Shaping an antibody against human PPT2

A tryptophan on a helix of the human lysosomal thioesterase PPT2 marks the site studied here, with a proline beside it and hydrophobic and charged side chains nearby. The binder is an antibody Fv. All structures and effects on binding are computed estimates, and none has been checked by experiment.

Target sequence: SYKPVIVVHGLFDSSYSFRHLLEYINETHPGTVVTVLDLFDGRESLRPLWEQVQGFREAVVPIMAKAPQGVHLICYSQGGLVCRALLSVMDDHNVDSFISLSSPQMGQYGDTDYLKWLFPTSMRSNLYRICYSPWGQEFSICNYWHDPHHDDLYLNASSFLALINGERDHPNATVWRKNFLRVGHLVLIGGPDDGVITPWQSSFFGFYDANETVLEMEEQLVYLRDSFGLKTLLARGAIVRCPMAGISHTAWHSNRTLYETCIEPWLS

Starting antibody: VH: QVQLVQSGAEVKKPGSSVKVSCKASGGTFSSYAISWVRQAPGQGLEYLGYIIPIFGTANYNEKFKGRVTITADKSTSTAYMELSSLRSEDTAVYYCARVSYDSYGYEPFDYWGQGTMVTVSS VL: DVVMTQSPLSLPVTLGQPASISCRSSQSLVYSDGNTYLYWFQQRPGQSPRRLIYKVSNRDSGVPDRFSGSGSGTDFTLKISRVEAEDVGVYYCMQGTHWPYTFGQGTKLEIK

Modelled complex:
Amino acid sequence: SYKPVIVVHGLFDSSYSFRHLLEYINETHPGTVVTVLDLFDGRESLRPLWEQVQGFREAVVPIMAKAPQGVHLICYSQGGLVCRALLSVMDDHNVDSFISLSSPQMGQYGDTDYLKWLFPTSMRSNLYRICYSPWGQEFSICNYWHDPHHDDLYLNASSFLALINGERDHPNATVWRKNFLRVGHLVLIGGPDDGVITPWQSSFFGFYDANETVLEMEEQLVYLRDSFGLKTLLARGAIVRCPMAGISHTAWHSNRTLYETCIEPWLS
Amino acid sequence: QVQLVQSGAEVKKPGSSVKVSCKASGGTFSSYAISWVRQAPGQGLEYLGYIIPIFGTANYNEKFKGRVTITADKSTSTAYMELSSLRSEDTAVYYCARVSYDSYGYEPFDYWGQGTMVTVSS
Amino acid sequence: DVVMTQSPLSLPVTLGQPASISCRSSQSLVYSDGNTYLYWFQQRPGQSPRRLIYKVSNRDSGVPDRFSGSGSGTDFTLKISRVEAEDVGVYYCMQGTHWPYTFGQGTKLEIK
């Protein structure tokens, strides 16, 4: 039988968004127990990410306990950051495949189609004023906002992303790295036509330098220092990169070709 | 030259709800925190919560356990605070305030509304 | 919740003399960005509060330079170098580092 699958949704999202993904799993892996976690839905997805990590941890413990052979995580958009932090804080997780579905793993710096609707004027050059304060850090989007033109403020003020990336010292960093390295595979999915994740290479641990030139994962200090285990995972052959063009942000979990190519092989 | 003008005084019965408005003029509304603070007669100040209107959601003091709702309407530059299941100890002056949190260089402004007296009595 | 303790709670002062108000927090107010989000407010009789000092020691625009703030960590002080009649009112410290943000009990300043 197949390992259970746990699905974690993204910003302003709910479990209904994954109905097509559930159909695909049922067709290719019949009998697989799939749980789409119905926590922090809609506006609740703006709650601080550490609060969300704690809530999702409580929900996954009984599922993992019932599956000693292991589980798989499929984590979409903001949910991929929740899942990565979860794998760092749980010393007893049994996750085989961590499938990161178009997640802003190195942060977000874009007033994309969603942000333009939410913000009638361009805000990306000014969001650092809001986000890099205690008041802003109480909202999830600010927890992973990464302004490449104010990297000093990001490094000092981020209450979440700079910590889980090991970009700022934390007493638990060694333990978090050890826990994250227990994952069997890290499957990175994303693409240039996403339209929301900015830069889209954030889904592959790439990000902008100060000139907005994208540096790939292997050029990032967090990779070179192996701050949370990326270099170790790559050396083990545990990192799978599955880029796909032509998919918009809301379509990753409802594209059959994407599922068959990037997700299905990792659901053992 | 920012000005915060609140709705008028209210007298309410226990168990009912009150909704206080706070209209901002003379400045940018969407990118600053709008806070709600109350002061019972002869007492100090108590923080209820705040909203950053650009995010469209609020951060609440847990003490009020789902009794408070803070919203904002960007099109009218108006913030609202609604307190439900009113008790006599909720009798207070309710203030809105714009408290700058820009720690990165711009001169912060602190503007308070005139206050709204809410009296809860049977 | 962080408890903010002010001392004294009542402060009678002779005109022209200095005044000093202490505020102590139950936890450090230094945020991860190195800033300390400690504020002082003045509430004159019958008026809304007015911010005097932000981030420990920075005076707001229009606040007379006889007001100064100092301190670090958990211990903070508001000083008035020469009290004037218009300074009568209640003074509050507030912390903005740890949600929920909290106020001290207030210090009532009166002219003897």

Numbering runs sequentially along each chain and follows no antibody scheme. Antibody residues are labeled heavy or light, and all others belong to the target.

At the start, the target's tryptophan, Trp135, lies against heavy Tyr50, heavy Tyr101 and light Tyr101. Its neighbor Pro134 meets light Tyr31 and light Tyr37, while CDR-H2 covers a hydrophobic patch around target Ile130 and Phe139. Each mutant is built on the best design so far and compared with it.

Heavy Val99→Gly + heavy Ser100→Gly ranks better, and both changes are kept. Neither CDR-H3 position holds a lasting contact with the target before or after. Elsewhere, heavy Tyr106 reaches Ile130, heavy Pro108 reaches Trp135 and light Tyr101 hydrogen-bonds to the Pro134 backbone, while light Ser32 loses its bond to Asn156. Glycine allows unusual backbone angles, which may let the loop settle closer.

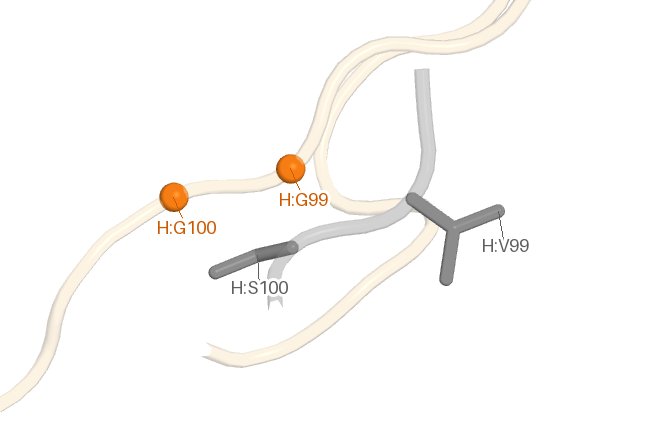
Heavy Val99→Gly + heavy Ser100→Gly, with old side chains gray and new ones orange; target residues, blue in close-ups, are too distant to appear here. Dashes in these pictures mark polar contacts in a single prediction; the description keeps to bonds found in a majority of the models.

Heavy Gly99→Val + light Ser32→Thr ranks worse and is dropped. Light residue 32 only grazes target Asn156, Ala157 and Arg168 in either form. The restored valine touches Trp135, which glycine does not, so an added contact is no guarantee of a better design.

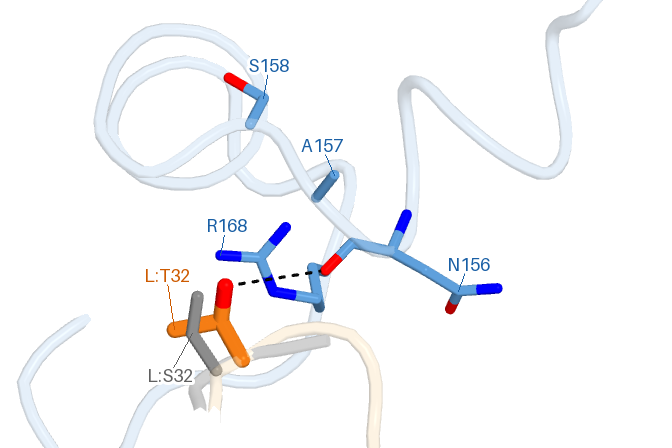
Light Ser32→Thr near target Asn156, Ala157, Ser158 and Arg168.

The mutant heavy Ser31→His + heavy Gly99→Val also ranks worse. Histidine rests against target Met123, which serine only brushes, and valine again meets Trp135. These contacts do not explain the decline. Suspicion falls on the valine shared with the previous mutant, though it is not tested alone.

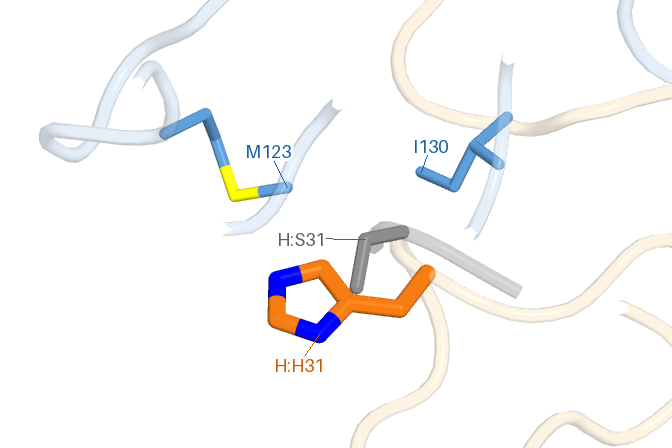
Heavy Ser31→His beside target Met123 and Ile130.

Heavy Tyr111→Val leaves the ranking about where it was and is not kept. Neither side chain engages the target, which probably explains the tolerance. New contacts elsewhere, including a hydrogen bond from the heavy Asp102 backbone to Arg129, bring no clear benefit.

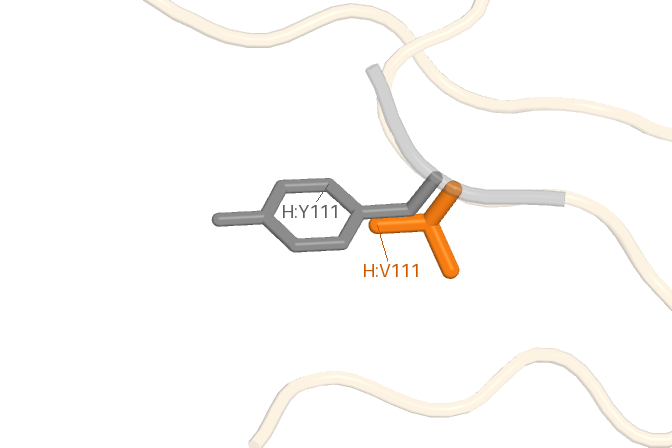
Heavy Tyr111→Val, with no target residue near enough to draw.

With heavy Asn59→Tyr + heavy Gly99→Val, the design ranks far worse. In the best design so far, heavy Asn59 hydrogen-bonds to target Arg47. Tyrosine instead bonds to the Glu138 backbone and lies against Glu138 and Phe139, while valine touches Trp135. Light Trp99 loses Glu138, and light Tyr101 loses its bond to Pro134. The bulky ring may displace these light-chain contacts, but its effect cannot be separated from the valine's.

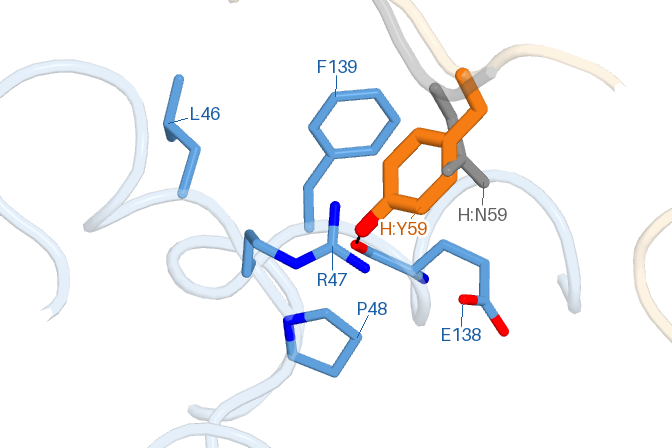
Heavy Asn59→Tyr among target Arg47, Glu138 and Phe139.

Heavy Ala58→Thr + light His98→Gln + light Tyr101→Phe ranks worse. Heavy residue 58 still only skims target Phe139, and light residue 98 stays off the target. Phenylalanine contacts Pro134 and Trp135 but lacks the hydroxyl that bonded to the Pro134 backbone. That loss is a possible cost, although any of the changes could be responsible.

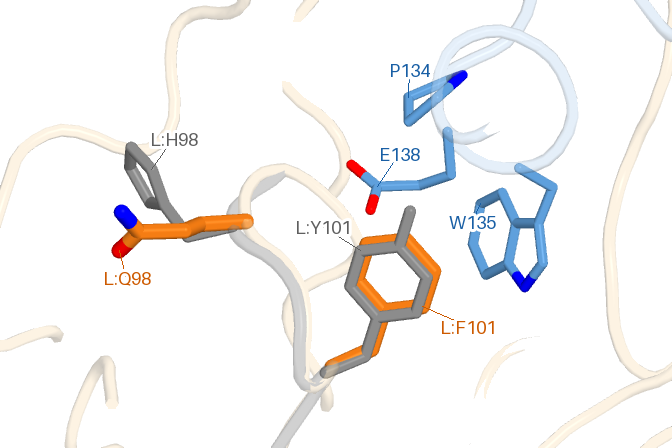
Light Tyr101→Phe + light His98→Gln with target Pro134, Trp135 and Glu138.

Heavy Asn59→Arg + light Tyr101→Phe ranks better and becomes the best design so far. Arginine gives up the hydrogen bond to target Arg47 and sits near that like charge, but it forms salt bridges with Glu51 and Glu138 and lies along Pro48 and Phe139. Phenylalanine again trades the Pro134 hydrogen bond for nonpolar contact. Since it also appears in the previous, poorer mutant, the long, positive arginine is the likelier source of the gain.

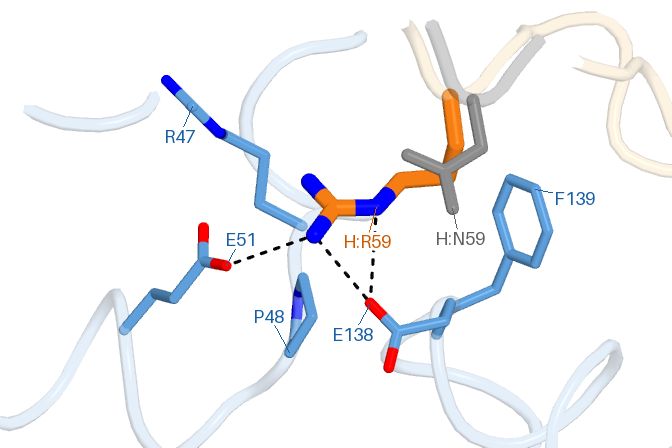
Heavy Asn59→Arg among target Arg47, Pro48, Glu51, Glu138 and Phe139.

Heavy Ser31→Asp + heavy Tyr104→Thr makes no real difference and is set aside. Aspartate sits more firmly against target Met123 than serine does, but methionine offers its charge no partner. Heavy residue 104 has no stable contact in either design, so its ring seems dispensable.

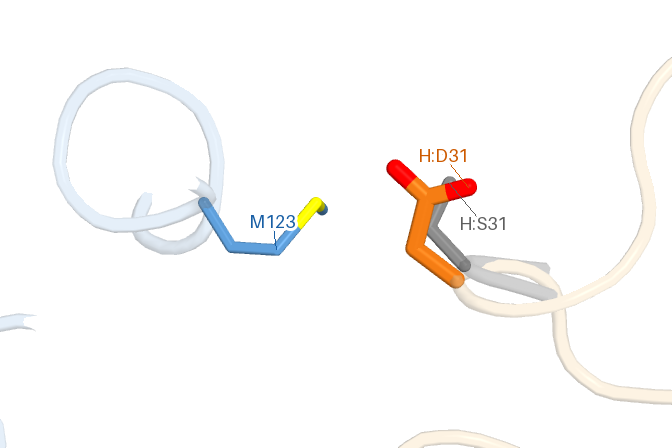
Heavy Ser31→Asp beside target Met123.

The ranking is likewise about level after heavy Asp102→Ser, so aspartate stays. It only brushes target Arg129, whereas serine hydrogen-bonds to it through the backbone. Removing the charge breaks no salt bridge, and the new bond may be offset by losses such as the contact between heavy Phe55 and Leu127.

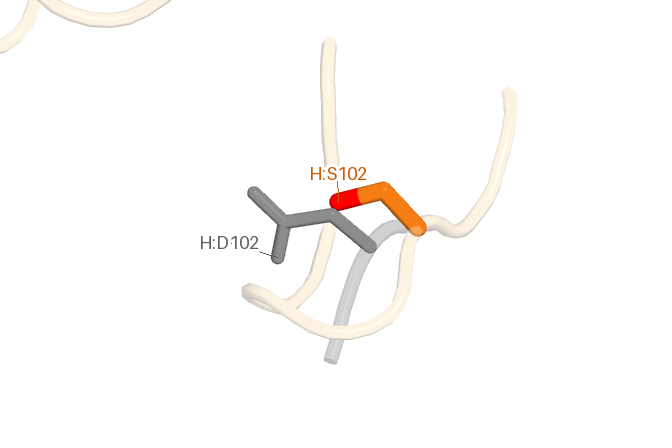
Heavy Asp102→Ser, with no target residue drawn.

Heavy Pro108→Tyr + light Trp99→Asn ranks far worse. Tyrosine touches target Pro134 as well as Trp135, but asparagine loses the contact that light Trp99 made with Glu138. The antibody shifts on the target: heavy Tyr47 loses its hydrogen bond to Trp135, and heavy Phe55 leaves Leu127 and Ile141. Crowding by the new ring, loss of the broad indole, or both could be the cause.

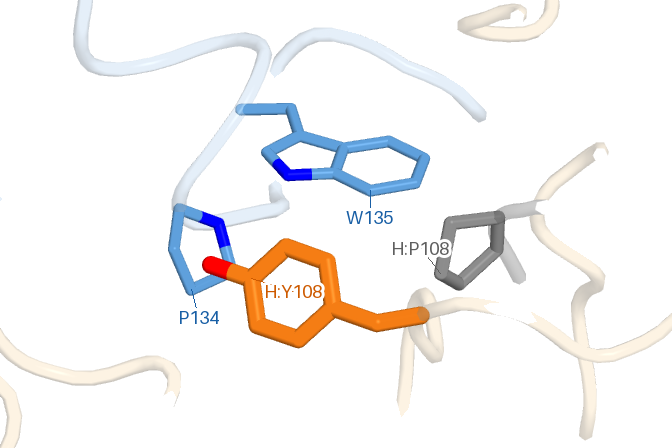
Heavy Pro108→Tyr beside target Pro134 and Trp135.

Heavy Thr57→Ala + light His98→Thr comes out about even and is not carried forward. Alanine touches target Leu46 and Phe139 just as threonine does, suggesting that a small side chain suffices without a hydroxyl. Light residue 98 remains out of steady contact.

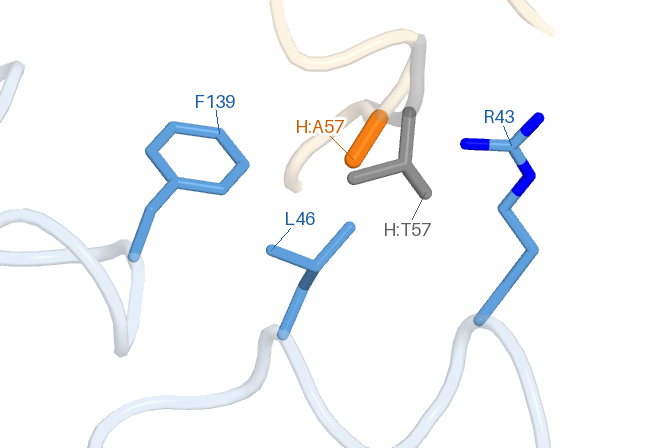
Heavy Thr57→Ala near target Arg43, Leu46 and Phe139.

Heavy Ser30→Phe + heavy Ser31→Asp + light His98→Lys ranks slightly better, and all three changes are kept. Where heavy Ser30 had no lasting contact, phenylalanine reaches target Phe119 and Met123, nonpolar partners well suited to a ring. Aspartate also meets Met123, and lysine stays clear of the target. The aspartate brought no evident gain in its earlier pairing, so phenylalanine plausibly contributes, though no mutant isolates it.

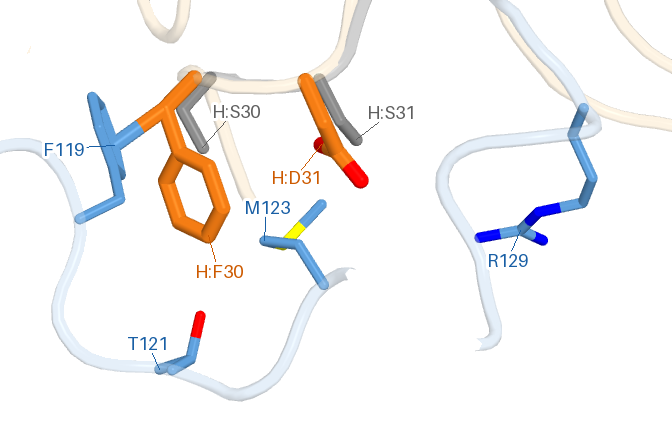
Heavy Ser30→Phe + heavy Ser31→Asp near target Phe119, Thr121, Met123 and Arg129.

The pair heavy Ala58→Ile + light Tyr31→Thr ranks far worse. Isoleucine, like alanine, hardly reaches target Phe139, while threonine loses the tyrosine's contact with Pro134. Heavy Phe55 also parts from Phe139, and light Tyr39 from Trp135. Aromatic faces pair well with proline, so the missing ring is a likely cost. However, both mutants that enlarge heavy Ala58 rank worse, and isoleucine may share the blame.

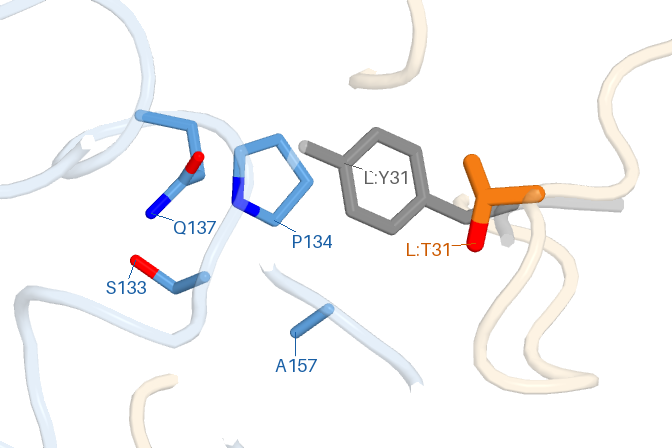
Light Tyr31→Thr near target Ser133, Pro134, Gln137 and Ala157.

Heavy Tyr50→Met ranks about the same, and tyrosine is retained. Methionine preserves the contacts with target Trp135, Glu138 and Phe139 but loses the hydrogen bond to the Trp135 backbone. Heavy Tyr47 loses its bond to Trp135 too. Filling this space appears to matter more than those bonds, although new contacts elsewhere may compensate.

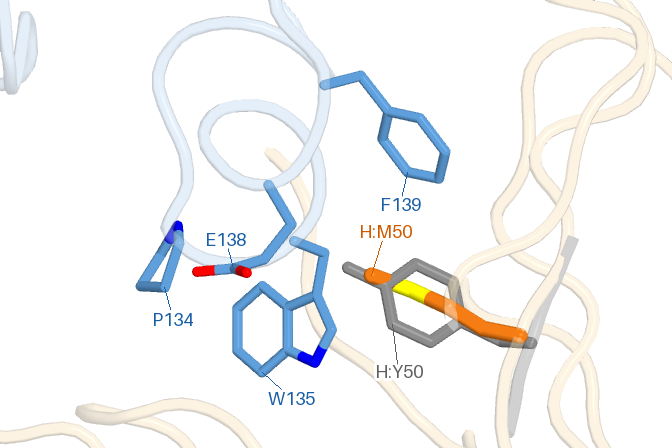
Heavy Tyr50→Met among target Pro134, Trp135, Glu138 and Phe139.

Heavy Phe30→Ser + heavy Arg59→Glu + heavy Gly100→Ser ranks worse. Heavy residue 30 lets go of target Phe119 and Met123. Glutamate gains a salt bridge with Arg47, but it forfeits those with Glu51 and Glu138 and brings a like charge close to Glu138. Heavy residue 100 has no steady contact either way. The charge reversal is a plausible cost, mixed here with a lost ring and perhaps a stiffer loop.

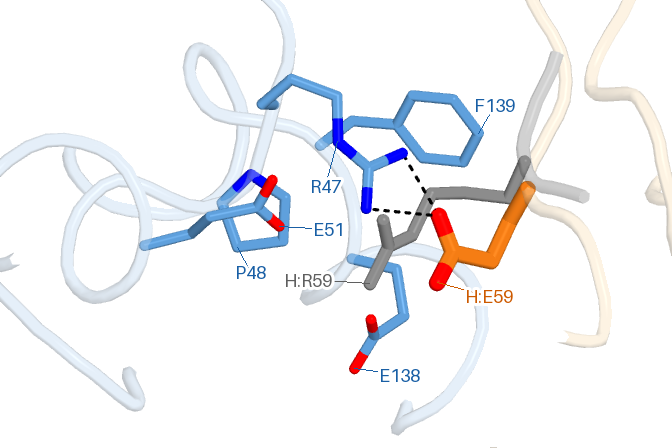
Heavy Arg59→Glu among target Arg47, Pro48, Glu51, Glu138 and Phe139.

The best design overall carries heavy Ser30→Phe + heavy Ser31→Asp + heavy Asn59→Arg + heavy Val99→Gly + heavy Ser100→Gly + light His98→Lys + light Tyr101→Phe. It ranks far better than the start, and its interface is predicted with confidence.

Final antibody: VH: QVQLVQSGAEVKKPGSSVKVSCKASGGTFFDYAISWVRQAPGQGLEYLGYIIPIFGTARYNEKFKGRVTITADKSTSTAYMELSSLRSEDTAVYYCARGGYDSYGYEPFDYWGQGTMVTVSS VL: DVVMTQSPLSLPVTLGQPASISCRSSQSLVYSDGNTYLYWFQQRPGQSPRRLIYKVSNRDSGVPDRFSGSGSGTDFTLKISRVEAEDVGVYYCMQGTKWPFTFGQGTKLEIK

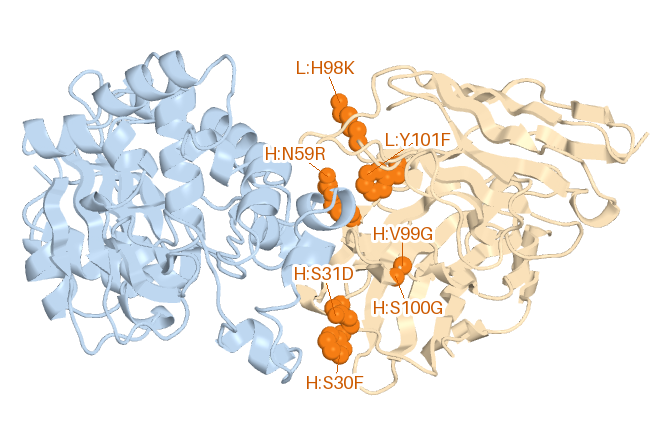
The whole final complex, with PPT2 pale blue, the antibody pale orange and side chains that differ from the start as orange spheres.

The predictions favor a binder that encloses target Pro134 and Trp135 in aromatic and nonpolar side chains. Light Tyr31, light Tyr37 and light Phe101 meet the proline, while heavy Tyr50, heavy Tyr106 and heavy Pro108 help surround the tryptophan, with methionine an acceptable substitute at heavy 50. Hydrophobic heavy Ile52 and heavy Phe55 cover the patch around target Phe139, and a ring at heavy 30 may add a little at Phe119 and Met123. Near target Glu51 and Glu138, the favored designs place arginine at heavy 59 and keep light Trp99. They also have glycines at heavy 99 and 100, which seem to act through loop shape.

The choices to avoid are inferred from combined changes. The predictions count against mutants that restore valine at heavy 99, put tyrosine or glutamate at heavy 59, add bulk at heavy 58 or 108, or remove the rings of light Tyr31 or light Trp99.